The binder, a nanobody, covered an exposed strand edge and a neighbouring hydrophobic patch on MJ0540, an uncharacterized protein from Methanocaldococcus jannaschii. All structures and binding effects described here were inferred by computation, not observed.

Target sequence: MEEIIDVKNPKEVIEYLNNIDVDEYVEIYFGRVHVEGRLMHYNDGLIRLVHEKYGIIEVEIEKILDDLLELVHSNGEKRVVLRFY

Starting nanobody: DVQLVESGGGLVQPGGSLRLSCAASGFGSDPAGMGWFRQAPGKEREFIGAIDRDGNIKYYAVSEKGRFTISRDNSKNTLYLQMNSLRPEDTAVYYCAANNDEPFFELPEDFFYWGQGTLVTVSS

Numbering runs sequentially along each chain, without an antibody scheme. In the starting model, Asn56 and Lys58 of the binder's CDR2 and its framework Tyr60 made backbone hydrogen bonds with target Glu60, Glu58 and Ile56, respectively. Binder Ile57 rested on the patch at target Phe30 and Val33, and binder Tyr59 on target Tyr54 and Ile57. From CDR3, Phe104 reached target Val33 and Val35, while Glu106 lay against target Tyr54. Below, residues are the binder's unless assigned to the target.

## Candidate 1: positions 102 and 106

Replacing Glu102 with Trp and Glu106 with Phe, both in CDR3, gave a predicted loss. Trp102 found target Arg32 and Val33, where the glutamate had no lasting partner, but positions 106 and 59 both let go of target Tyr54. The new packing may not have repaid that loss.

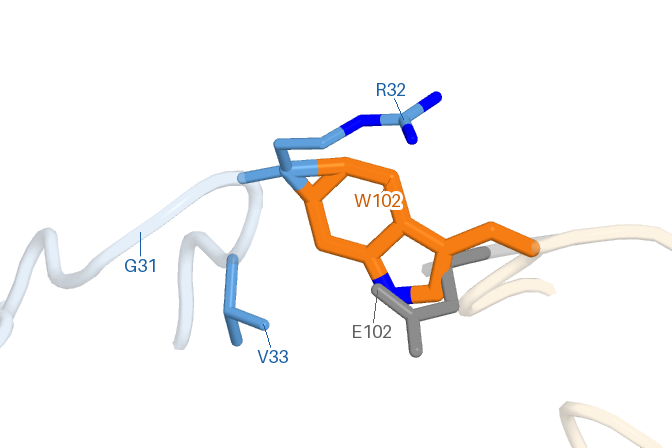
Glu102 to Trp, with the old side chain gray, the new one orange, and target Gly31, Arg32 and Val33 blue. Throughout, dashed lines are the polar contacts of just the one model drawn; the discussion ignores those that don't recur across predictions.

## Candidate 2: positions 58 and 102

With Lys58 to His and Glu102 to Asp, the nanobody was predicted to bind far worse. Lys58 had paired with the backbone of target Glu58, while Glu102 had no steady contact. The candidate could not be placed reliably on the target, so contacts offered no explanation.

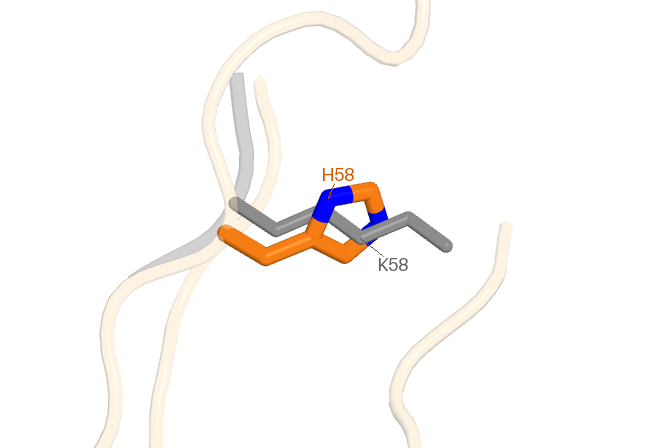
Lys58 to His, with the old binder overlaid on the new pose and no target residue near enough to draw.

## Candidate 3: positions 56 and 103

Asn56 to Glu with Pro103 to Trp came out behind in the prediction. Glu56 kept the backbone bond and the packing against target Lys63 and Ile64, but brought a negative charge close to target Asp67. That repulsion may have outweighed the gains in CDR3, where Trp103, unlike the proline, bonded to the backbone of target Arg32 and covered target Val33, His34 and Val35.

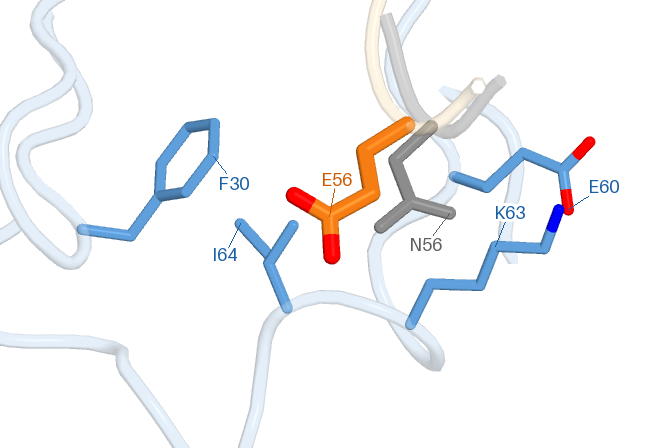
Asn56 to Glu beside target Phe30, Glu60, Lys63 and Ile64.

## Candidate 4: position 59

Tyr59 to Met alone was expected to make a weaker binder. Methionine touched target Tyr54 and Ile57 just as tyrosine had, so its partners did not explain the result. Perhaps a rigid ring fitted that surface better than a flexible chain.

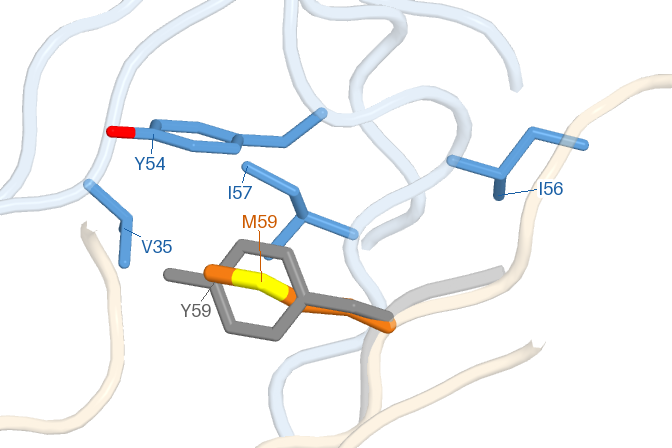
Tyr59 to Met with target Val35, Tyr54, Ile56 and Ile57.

## Candidate 5: positions 104 and 106

The pairing of Phe104 to Asp and Glu106 to Pro was inferior by the score. Position 104 traded hydrophobic contact with target Val33 and Val35 for a salt bridge to target Arg32, and position 106 left target Tyr54. Phe105 and Pro108 stepped in at target Val33 and Tyr54, and Glu109 paired with target Lys53, apparently without making up the difference.

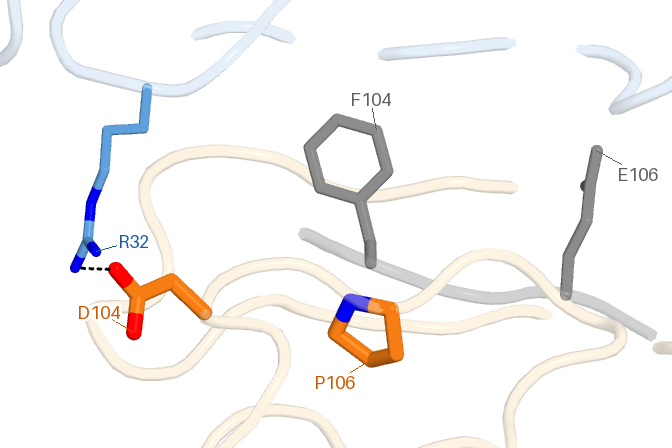
Phe104 to Asp and Glu106 to Pro with target Arg32, the old binder overlaid on the new pose.

## Candidate 6: position 104

Phe104 to Gly left the prediction about level. The ring's contacts with target Val33 and Val35 vanished, but neighbouring Phe105 settled against target His34, Val35 and Tyr54. The loop seemed able to compensate, and the starting design remained the parent sequence.

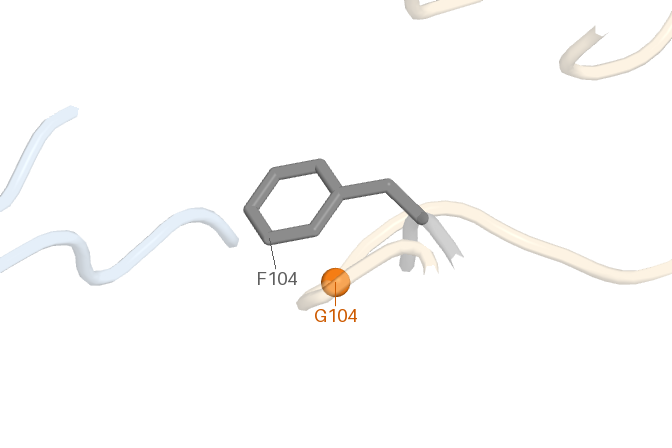
Phe104 to Gly, the old binder superimposed on the new pose, with no target residue in drawing range.

## Candidate 7: positions 58 and 59

A large predicted loss followed Lys58 to Leu and Tyr59 to Leu. The original residues had sat in the middle of the paired strand, against target Glu58, Tyr54 and Ile57. No dependable bound arrangement emerged, and neither replacement could be blamed alone.

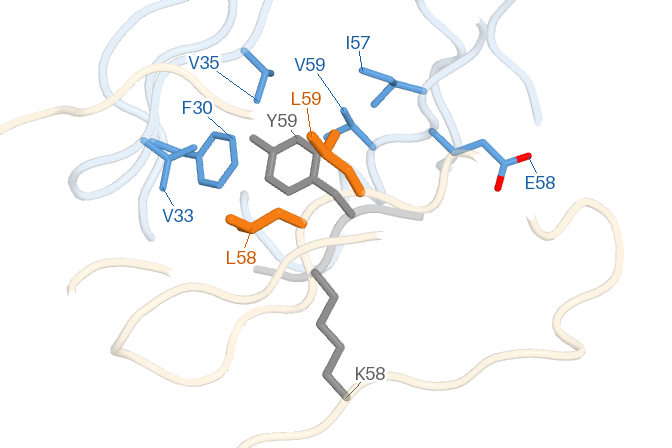
Lys58 to Leu and Tyr59 to Leu near target Phe30, Val33, Ile57 and Glu58, the old binder overlaid on the new pose.

## Candidate 8: position 58

With Lys58 to Arg, the nanobody was predicted to bind better, and it became the parent sequence. Arginine preserved the backbone bond to target Glu58 and added salt bridges to target Glu58 and Glu60, although Tyr59 slipped off target Tyr54. Residues two apart on a strand point the same way, and the broad guanidinium group probably spanned these two carboxylates as lysine's amine had not.

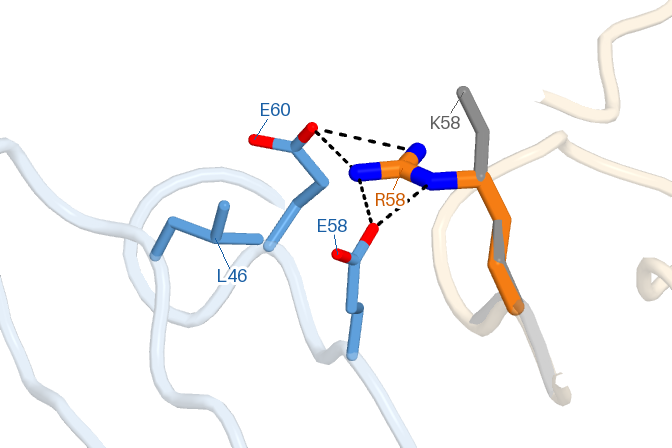
Lys58 to Arg with target Leu46, Glu58 and Glu60.

## Candidate 9: position 105

Phe105 to Tyr made no appreciable difference to the prediction and was not kept. In the new parent sequence Phe105 touched target Tyr54, whereas tyrosine found no stable partner. Tyr59 and Pro108 took over that contact and Glu109 formed a salt bridge with target Lys53, plausibly balancing the exchange.

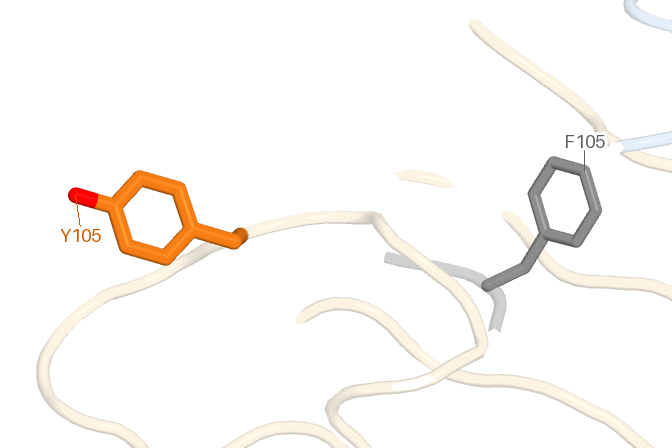
Phe105 to Tyr, the old binder overlaid on the new pose, with no target residue close enough to show.

## Candidate 10: positions 58 and 106

Arg58 to Lys combined with Glu106 to Pro was expected to give a weaker binder. The reversion removed the salt bridges to target Glu58 and Glu60, a likely cost given candidate 8. Pro106 packed against target Tyr54, but gave up the glutamate's hydrogen bond to that residue and its salt bridge to target Lys53.

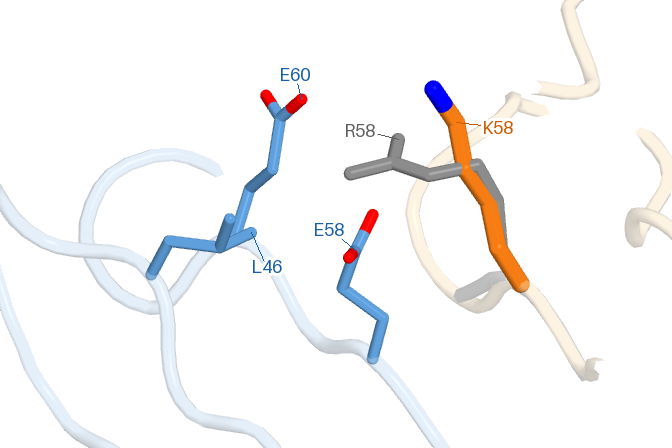
Arg58 to Lys with target Leu46, Glu58 and Glu60.

## Candidate 11: positions 57 and 59

Ile57 to Tyr plus Tyr59 to Trp came out far behind in the prediction. Tyr57 still met target Phe30 and Val33 and added target Val59, while Trp59 stayed on target Ile57. Lost contacts were not the explanation; the bulkier rings may have fitted poorly beside the paired backbones.

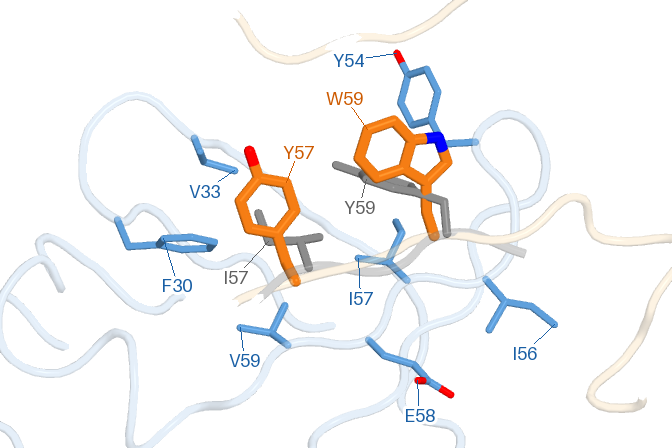
Ile57 to Tyr and Tyr59 to Trp among target Phe30, Val33, Tyr54, Ile57 and Val59.

## Candidate 12: positions 55 and 105

Gly55 to Tyr and Phe105 to Thr produced a predicted gain, and both were carried forward. In CDR2, glycine had only grazed target Glu60. Tyr55 lay against target Phe30, Val33, Ile64 and Asp67 and hydrogen-bonded to that aspartate, a natural fit for a ring with a polar tip. This probably offset Asn56 losing its backbone bond and packing, and position 105 leaving target Tyr54, though neither replacement was tested alone.

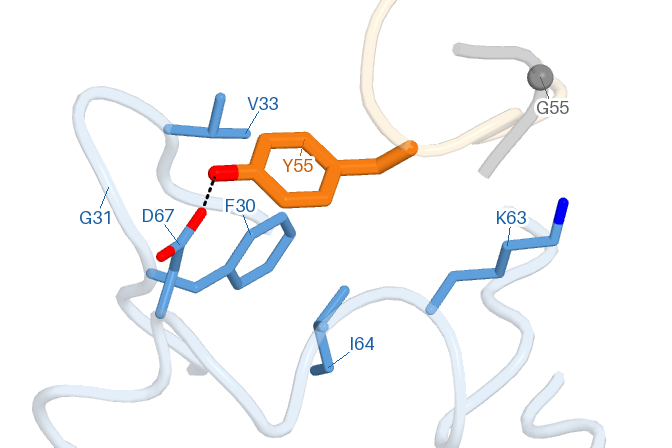
Gly55 to Tyr with target Phe30, Val33, Ile64 and Asp67, the old binder overlaid on the new pose.

## Candidate 13: positions 58 and 106

After Arg58 to Asn and Glu106 to Leu, the design was far inferior by the score. Asn58 retained the backbone bond but, being short and neutral, could not form the salt bridges to target Glu58 and Glu60. Position 106 also came off target Tyr54, and binder Ile57 off target Val35 and Val59, so several losses may have added up.

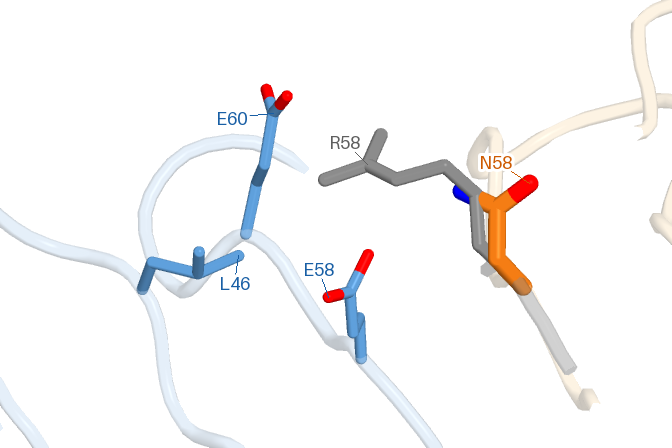
Arg58 to Asn with target Leu46, Glu58 and Glu60.

## Candidate 14: positions 103 and 106

Pro103 to Ser with Glu106 to Pro came out ahead in the prediction and became the parent sequence. Ser103 gave up the proline's contact with target Val33, and Pro106 rested on target Tyr54 as the glutamate had. The contacts did not account for the gain; relocating a proline may have favored a more suitable CDR3 shape.

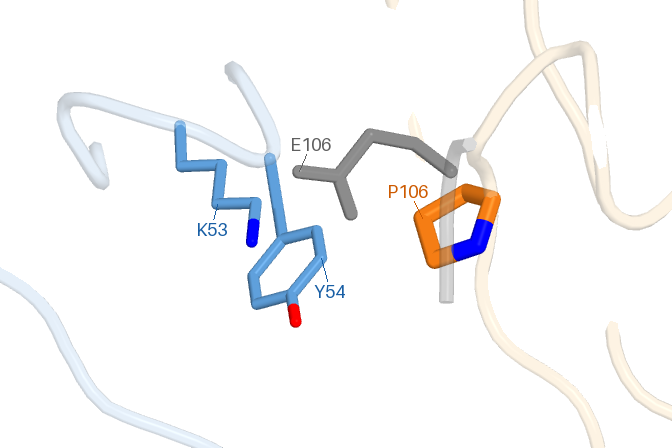
Glu106 to Pro beside target Lys53 and Tyr54.

## Candidate 15: positions 57 and 106

The candidate carrying Ile57 to Tyr and Pro106 to Val was predicted to bind worse. Tyr57 kept target Phe30, Val35 and Val59 and added target Val33, but Arg58 lost its salt bridge to target Glu58, perhaps disturbed by its larger neighbour. Val106 did not hold target Tyr54, which passed to Pro108.

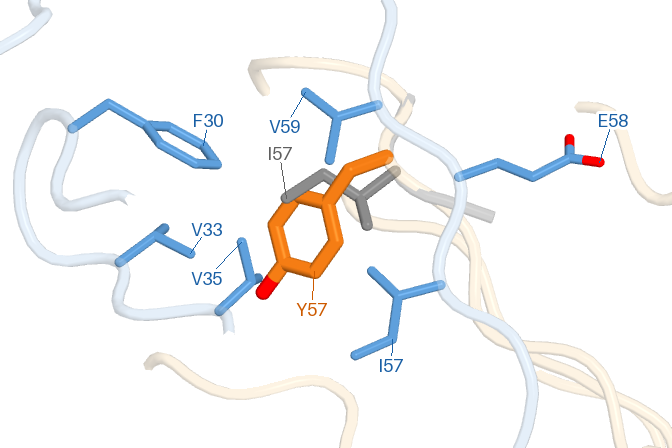
Ile57 to Tyr among target Phe30, Val33, Val35, Glu58 and Val59.

## What this target wants from a binder

Candidate 14 was the best overall, expected to be a far stronger binder than the start, with a confidently modelled interface. It carried Gly55 to Tyr, Lys58 to Arg, Pro103 to Ser, Phe105 to Thr and Glu106 to Pro.

Final sequence: DVQLVESGGGLVQPGGSLRLSCAASGFGSDPAGMGWFRQAPGKEREFIGAIDRDYNIRYYAVSEKGRFTISRDNSKNTLYLQMNSLRPEDTAVYYCAANNDESFTPLPEDFFYWGQGTLVTVSS

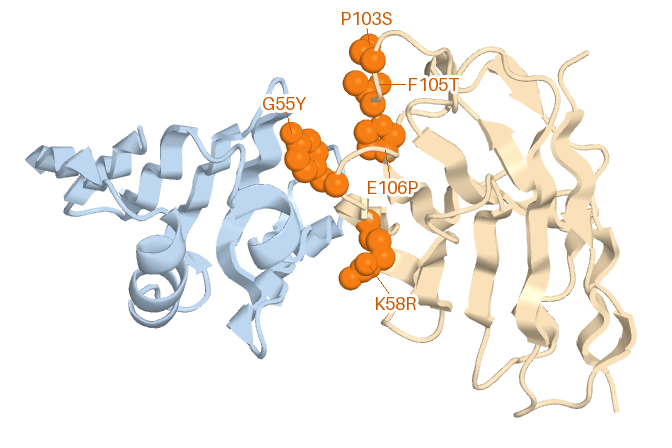
The final complex, with the target pale blue, the binder pale orange and the side chains changed from the start as orange spheres.

The predictions favored an interface centred on CDR2, with the backbones of positions 58 and 60 paired to the target's strand edge. The clearest preference was for arginine at 58, bridging target Glu58 and Glu60. Around it they favored tyrosine at 55, reaching from the hydrophobic patch to target Asp67, a compact isoleucine at 57, and tyrosine at 59 against target Ile57.

CDR3 was more adaptable, tolerating the loss of either phenylalanine. It ended with Pro106 on target Tyr54 and Leu107 on target Lys53 and Tyr54, although that proline featured in a gain only alongside Ser103, with Tyr55 and Arg58 in place.

The predictions disfavored lysine in place of Arg58 and methionine at 59. On the less certain evidence of paired replacements, they also argued against His, Leu or Asn at 58, larger rings at 57 and 59, an acid at 56 near target Asp67, and Phe, Leu or Val at 106. Extra contacts from a bulky side chain were not by themselves enough to improve predicted binding.